Interface replacements in a nanobody modelled against a RelE/ParE family toxin

The nanobody covered a surface formed by an N-terminal strand and neighbouring helices, where hydrophobic side chains lay among charged ones. This surface belonged to a type II toxin-antitoxin system RelE/ParE family toxin from an unclassified Sphingomonas. All structures were models, and every binding outcome was a prediction drawn from them rather than a measurement.

Target sequence: MRLLWETKARNELRAILDYIGDRNVSAAARMEDAIFGTVEMVLRNPFMYRPGRVRGTREAVAHPNYVIVYKADDDTVTILAVLHARQRYP

Starting nanobody: QVQLQESGGGLVQPGGSLRLSCAASGDVGRIFSVGWYRQSPGKQRELVATIYSRGVTDHVYSVKGRFTISRENAKNAWYLQMNSLKPEDTGVYYCHAYTRDLLESWGQGTQVTVSS

Modelled complex:
Amino acid sequence: MRLLWETKARNELRAILDYIGDRNVSAAARMEDAIFGTVEMVLRNPFMYRPGRVRGTREAVAHPNYVIVYKADDDTVTILAVLHARQRYP
Amino acid sequence: QVQLQESGGGLVQPGGSLRLSCAASGDVGRIFSVGWYRQSPGKQRELVATIYSRGVTDHVYSVKGRFTISRENAKNAWYLQMNSLKPEDTGVYYCHAYTRDLLESWGQGTQVTVSS
């Protein structure tokens, strides 16, 4: 599977890891591991996760506090957002 | 940044084997995944196989059972073992890396030619 990140999702990931890292560098590293571990699982099983709130999207819980919103076709996964679990969306 | 250098391409007869190598330097600890792509004449670059930092591999259907991607941690090197080669496998093979900084790096490519 190819992996693409929308600009919004790139910015969200950076903001989350910067926020955590400003307080605790080790916690940011663990969060990064959790997020990228979830991205790997999505790339291996893109259609096993629950539907998202937006038609054609899916959600993968990376951490109790963070959710990855993505879409997938036969050869590509696109990461659309990385959100705090209590964050409203769309 | 990660820099990638491929080697191991060449001319081989149908049914033959080649092993491609990809050596990485720079921020290699930041690598999330390494993939091999190929580009046949007149076509777009296509993914062949991927290996993730945790060691899990994925291969496209057309090469499954014939090609194997692998990693040698001690050398920061990745390999594509290509068996049962067919003329359709002819092309330029590129090593590609994604990093956790969401950056992509490409090698220069190595030519593989499968011909009688």

Numbering ran sequentially along each chain, without an antibody numbering scheme. All replacements were in the nanobody, and the starting design served as the first running best.

(1) Tyrosine 52 to tryptophan in CDR2 was combined with leucine 102 to tryptophan in CDR3. Tyr52 had packed on target Glu40 and Leu43, and Leu102 on target Trp5, Arg10, Leu13 and Phe36. Predicted affinity was lower. Trp52 added target Met1, while Trp102 exchanged Phe36 for Arg14 and lost a backbone hydrogen bond to Arg10. Nanobody Phe32 and Tyr98 also lost packing, suggesting that the bulkier rings disturbed the fit.

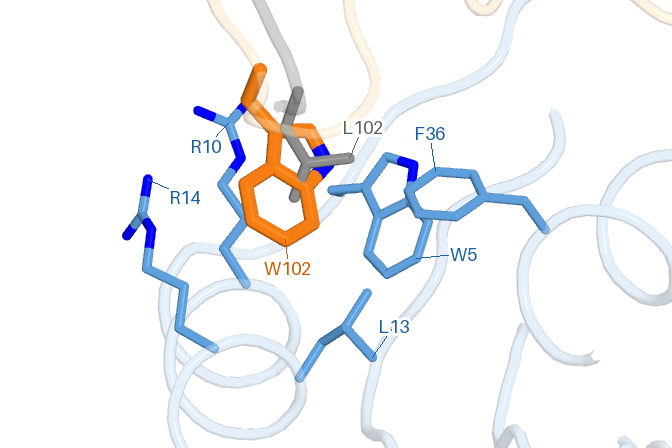
Leucine 102 to tryptophan near target Trp5, Arg10, Leu13, Arg14 and Phe36, with the old side chain gray, the new one orange and target residues blue. Dashes in these pictures mark polar contacts in a single prediction; a bond that most other predictions lack is treated as absent in the text.

(2) The next variant changed phenylalanine 32 to leucine in CDR1 and leucine 102 to valine. Phe32 had rested on target Phe36, Val39, Glu40 and Leu43, and Leu102 also touched Phe36. Predicted affinity fell sharply, and no reliable pose emerged. Two smaller side chains may have left this hydrophobic surface underfilled.

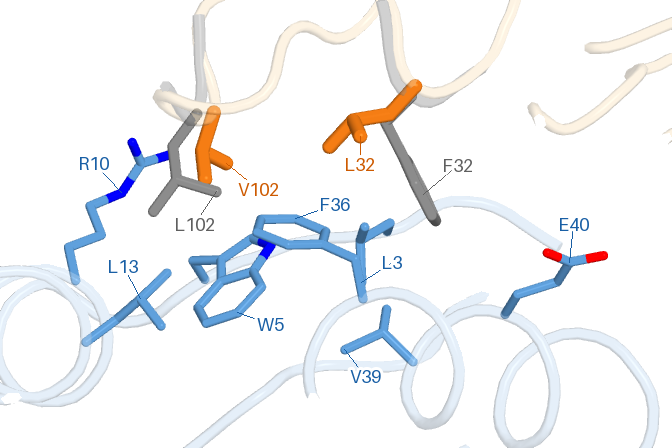
Leucine 102 to valine and phenylalanine 32 to leucine, overlaid on the earlier pose near target Trp5, Leu13 and Phe36.

(3) Arginine 54 to serine in CDR2 accompanied leucine 102 to arginine. Arg54 had hydrogen-bonded to the target's Asp33 backbone and packed on Gly37 and Glu40, while Leu102 lay against target Trp5 and Leu13. Predicted affinity was far lower, with no dependable placement. A positive charge would probably suit that greasy site beside target Arg10 poorly.

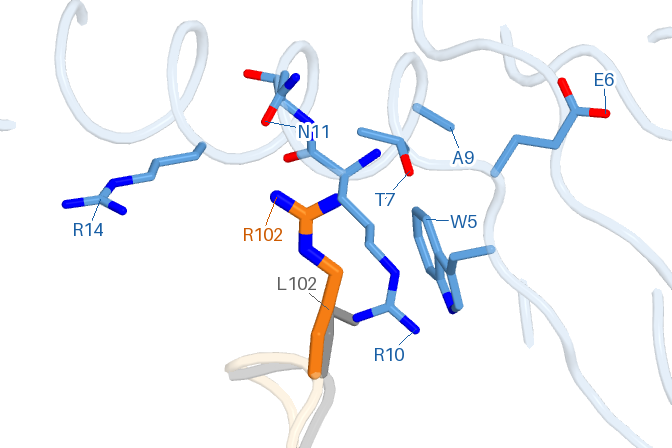
Leucine 102 to arginine, overlaid on the earlier pose near target Trp5, Arg10 and Arg14.

(4) Arginine 30 to tyrosine in CDR1 was paired with tyrosine 98 to phenylalanine in CDR3. Arg30 had formed a salt bridge with target Glu32, and Tyr98 had packed on target Leu3 and hydrogen-bonded to its backbone. The variant had much lower predicted affinity and could not be positioned confidently. Both a charge and a hydroxyl were removed, and their effects were inseparable.

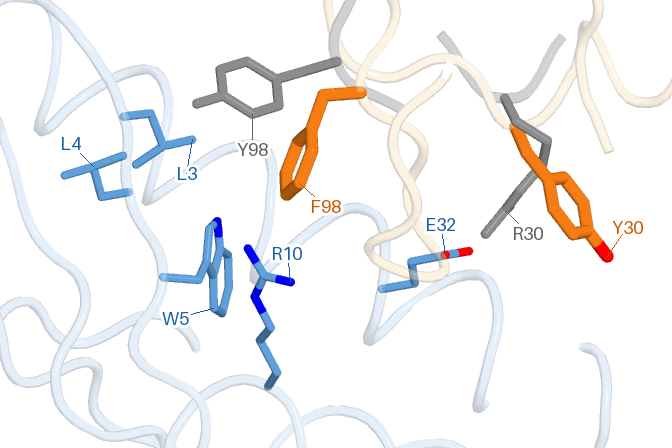
Tyrosine 98 to phenylalanine and arginine 30 to tyrosine, with target Leu3, Trp5 and Glu32.

(5) Tyrosine 52 to methionine and tyrosine 98 to valine replaced the rings touching target Glu40 and Leu43, and target Leu3, respectively. Predicted affinity declined. Met52 kept both partners, but Val98 made no lasting contact. Nanobody Phe32 lost target Leu43, while framework Leu47 gained target Arg2, which apparently did not compensate.

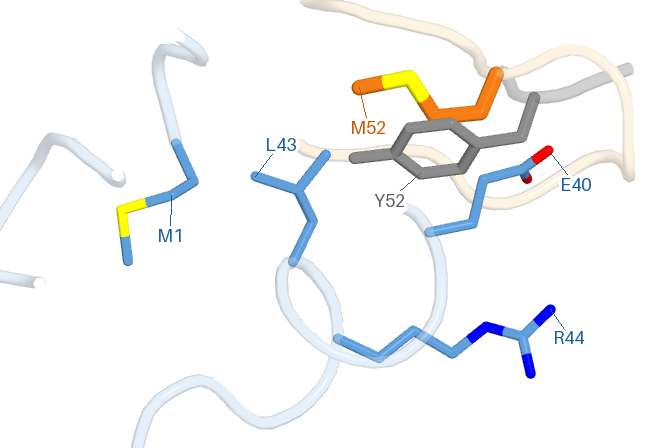
Tyrosine 52 to methionine beside target Met1, Glu40, Leu43 and Arg44.

(6) Phenylalanine 32 to leucine came with aspartate 58 to phenylalanine in CDR2. Phe32 had covered the target's Phe36 and Leu43 patch, whereas Asp58 only grazed target Met1. A much lower predicted affinity resulted. The nanobody shifted, putting Leu32 on target Asp33 and Phe58 on target Asp18, unpromising partners for nonpolar groups. Nanobody Arg54 gained a salt bridge to Asp33, but Arg30 lost its own to Glu32.

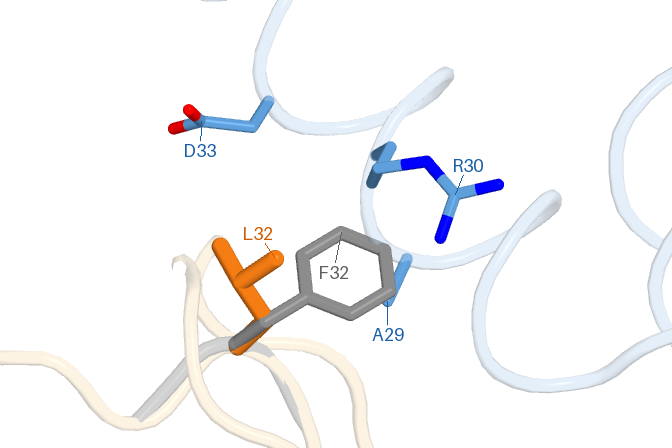
Phenylalanine 32 to leucine near target Ala29, Arg30 and Asp33, with the old nanobody overlaid on the new pose.

(7) Arginine 30 to tyrosine was combined with tyrosine 52 to lysine, at positions that had contacted target Glu32, and Glu40 and Leu43, respectively. Predicted affinity dropped steeply, and the pose was uncertain. The missing salt bridge, shared with variant 4, was one plausible cause.

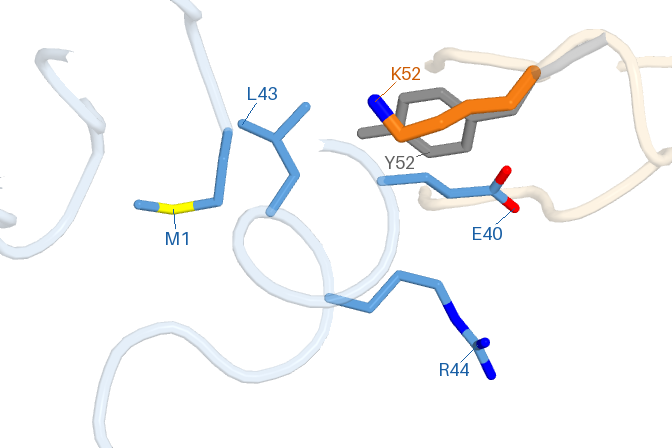
Tyrosine 52 to lysine, overlaid on the earlier pose near target Glu40, Leu43 and Arg44.

(8) Tyrosine 52 to isoleucine and arginine 54 to lysine altered two residues that had packed on target Glu40. Predicted affinity was far lower. No trustworthy complex was available to explain this, although preserving the charge at 54 was evidently insufficient in this pairing.

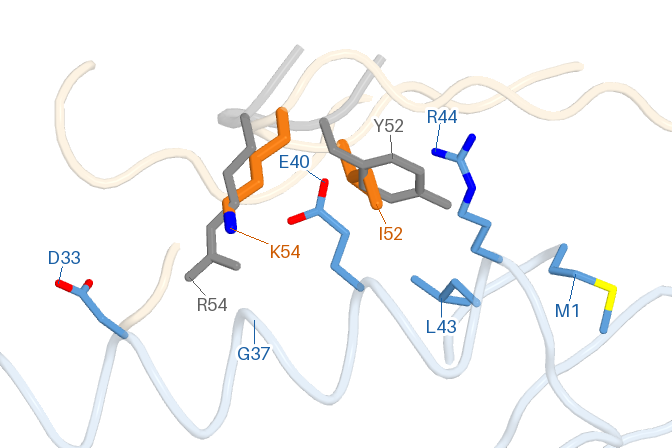
Tyrosine 52 to isoleucine and arginine 54 to lysine, with target Asp33, Glu40 and Leu43.

(9) Phenylalanine 32 to leucine was joined by arginine 100 to methionine in CDR3. Both old residues had packed on target Phe36, and Arg100 also formed salt bridges with target Glu32 and Asp33. The predicted loss of affinity was large, and no pose was well supported. Methionine could offer a long chain but no charge for the acidic pair.

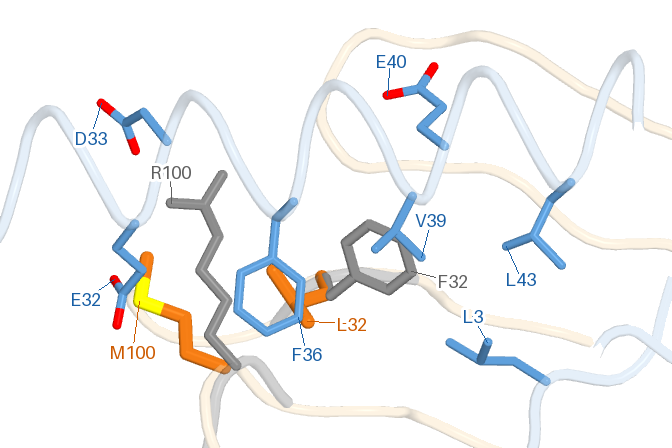
Phenylalanine 32 to leucine and arginine 100 to methionine, overlaid on the earlier pose near target Glu32, Asp33 and Phe36.

(10) The same two neighbours of target Phe36 underwent phenylalanine 32 to isoleucine and arginine 100 to tryptophan. Predicted affinity was again much lower, without a credible pose. An aromatic ring at 100 apparently could not offset losing both the salt bridges and the ring at 32.

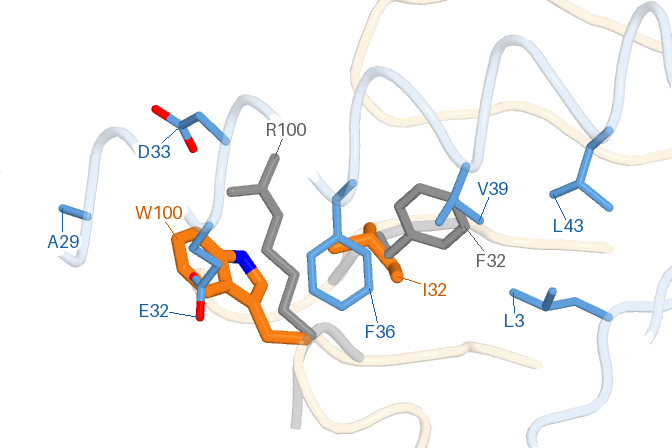
Arginine 100 to tryptophan and phenylalanine 32 to isoleucine, overlaid on the earlier pose near target Glu32, Asp33 and Phe36.

(11) Arginine 54 to tyrosine accompanied leucine 102 to glutamine. Arg54 had reached target Asp33, Gly37 and Glu40, and Leu102 had packed on target Trp5, Leu13 and Phe36. Predicted affinity fell far below that of the running best, and placement was unreliable. A polar amide may have matched the hydrophobic site poorly.

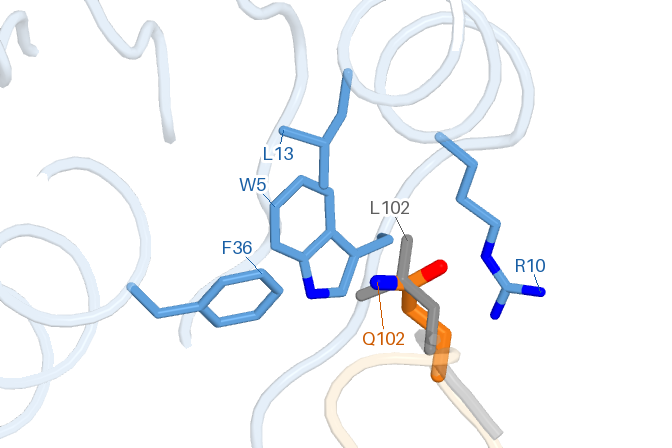
Leucine 102 to glutamine among target Trp5, Arg10, Leu13 and Phe36.

(12) Arginine 54 to proline and tyrosine 98 to arginine replaced residues hydrogen-bonded to the target backbone at Asp33 and Leu3, respectively. Predicted affinity was greatly reduced, and no convincing pose was found. Proline, which is rigid and lacks a backbone NH, may have distorted CDR2.

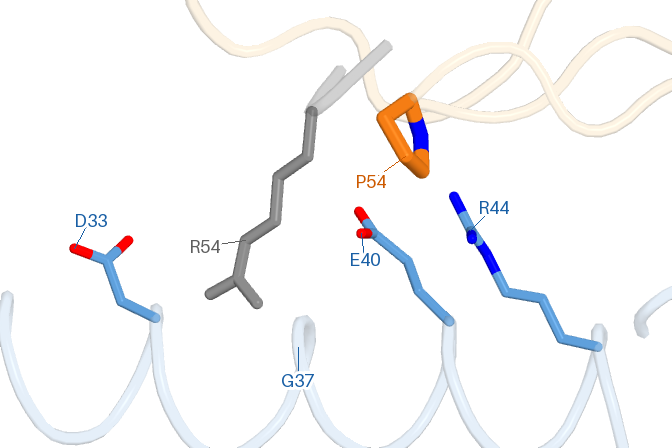
Arginine 54 to proline near target Asp33, Gly37, Glu40 and Arg44.

(13) Tyrosine 98 to arginine was combined with leucine 102 to phenylalanine. Tyr98 had contacted target Leu3, and Leu102 the patch around target Trp5. Predicted affinity was higher, and both replacements entered the running best. Arg98 had no stable partner, while Phe102 packed on Trp5, Arg10 and Leu13 but not Phe36. Elsewhere, nanobody Leu47 gained target Arg2, Tyr52 gained target Leu3, and Ser53 hydrogen-bonded to target Glu40. Aromatic packing and a reseated CDR2 may both have helped.

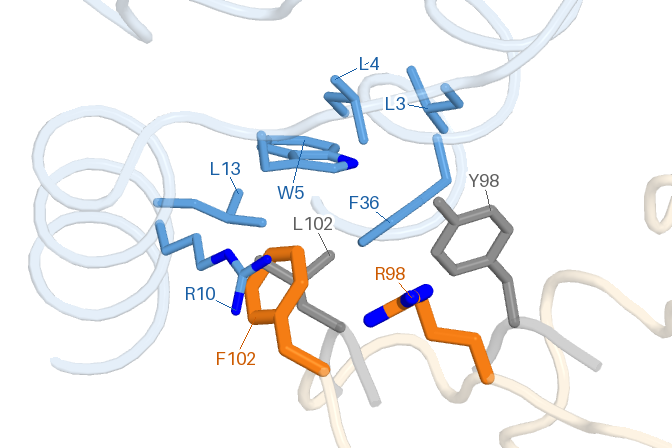
Leucine 102 to phenylalanine and tyrosine 98 to arginine, with target Leu3, Trp5, Arg10 and Leu13.

(14) Arginine 54 to glutamine was paired with arginine 98 to valine. Arg54 now packed on target Gly37 and Glu40, with backbone hydrogen bonds to Glu40 and Arg44, while Arg98 lacked a lasting partner. Predicted affinity rose, making this variant the running best. Gln54 kept those bonds and the Glu40 packing, and Val98 remained unengaged. The contacts did not explain the gain, though less positive charge near target Arg44 might have contributed.

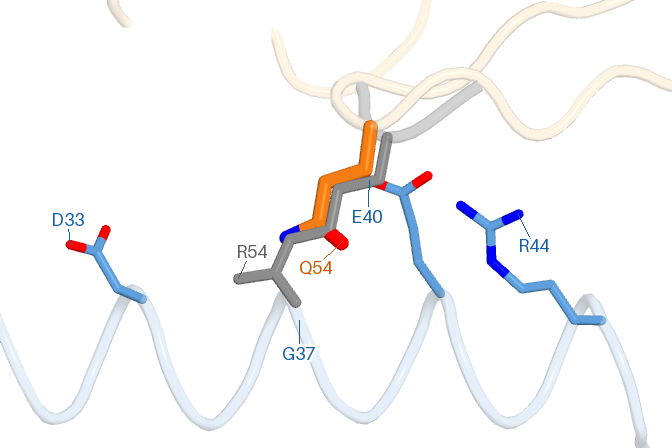
Arginine 54 to glutamine near target Gly37, Glu40 and Arg44.

(15) Tyrosine 52 to arginine came with arginine 100 to isoleucine. Tyr52 had hydrogen-bonded to the target backbone at Met1 and Leu3 and packed on Leu3, Glu40 and Leu43, while Arg100 bridged target Glu32 and Asp33. Predicted affinity was far lower and the pose unresolved. As in variants 9 and 10, the lost salt bridges were a likely factor.

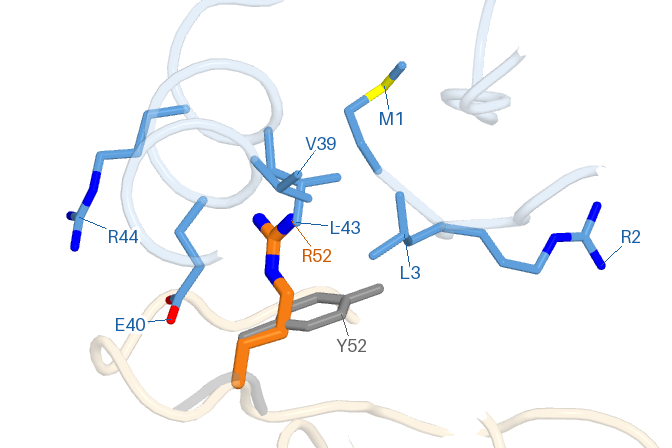
Tyrosine 52 to arginine, overlaid on the earlier pose near target Met1, Leu3, Glu40 and Leu43.

(16) Glutamine 54 to arginine and phenylalanine 102 to leucine restored two starting residues. Gln54 had contacted target Glu40 and Arg44, and Phe102 target Trp5, Arg10 and Leu13. Predicted affinity was much lower. Arg54 regained target Gly37 and Leu102 regained target Phe36, but nanobody Arg100 lost its salt bridge to Glu32. The result suggested that Gln54, Phe102 or both mattered, and that Val98 alone did not account for the earlier gains.

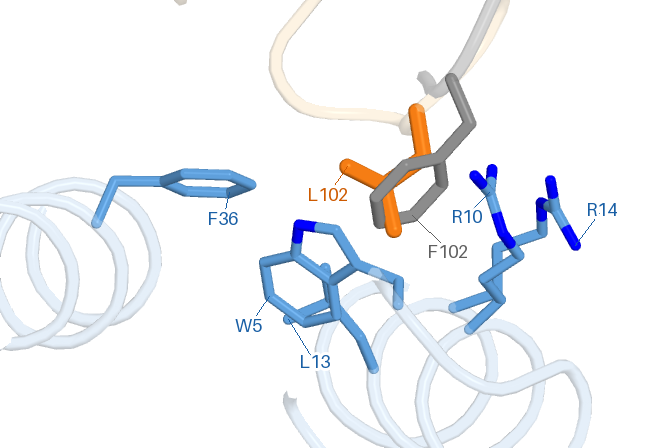
Phenylalanine 102 to leucine among target Trp5, Arg10, Leu13 and Phe36.

(17) Tyrosine 52 to serine accompanied aspartate 58 to glutamate. Tyr52 had spanned target Met1, Leu3, Glu40 and Leu43, and Asp58 had packed on Met1 and hydrogen-bonded to its backbone. Predicted affinity was higher, and both replacements were kept. Ser52 hydrogen-bonded to Glu40, and Glu58 packed on target Met1, Arg2 and Asp75, despite sharing Asp75's charge. Nanobody Phe32 gained target Trp5 and Val56 gained Met1 and Leu43, so the smaller serine may have let its neighbours settle closer.

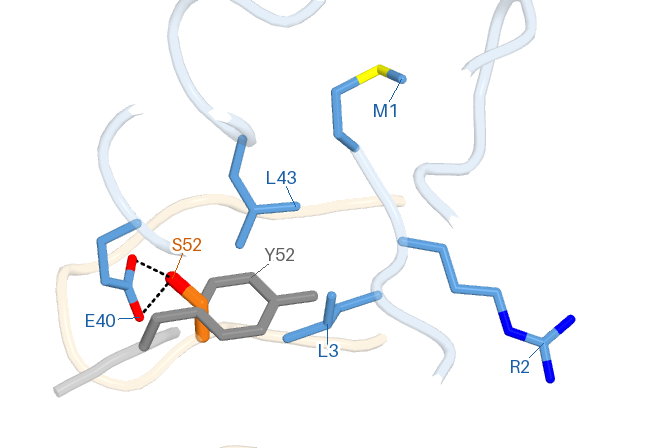
Tyrosine 52 to serine near target Met1, Leu3, Glu40 and Leu43.

Variant 17 was the best overall, with a confidently modelled interface and far higher predicted affinity than the start. It carried the new residues Ser52, Gln54, Glu58, Val98 and Phe102.

Final nanobody: QVQLQESGGGLVQPGGSLRLSCAASGDVGRIFSVGWYRQSPGKQRELVATISSQGVTEHVYSVKGRFTISRENAKNAWYLQMNSLKPEDTGVYYCHAVTRDFLESWGQGTQVTVSS

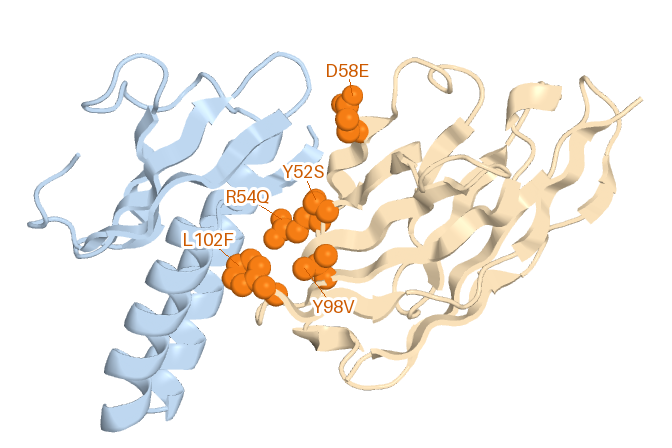
The final complex, with the target pale blue, the nanobody pale orange and side chains differing from the start as orange spheres.

Because replacements came in pairs, individual preferences remained inferences. The predictions favored phenylalanine at nanobody position 32, against target Leu3, Trp5 and Phe36, and at 102, against target Trp5, Arg10, Leu13 and Arg14. They also favored arginines at 30 and 100, facing the target's acidic Glu32 and Asp33.

In CDR2, the favored arrangement placed neutral hydrogen-bonding residues (Ser52, Ser53 and Gln54) around target Glu40. Nanobody Val56 covered target Met1, Leu43 and Arg44, and Glu58 reached the target's N terminus. Position 98 needed no direct contact.

The predictions argued against aliphatic residues at 32, uncharged residues at 30 or 100, and small, polar or positive residues at 102. Variants with lysine or arginine at 52, or proline at 54, also fared poorly.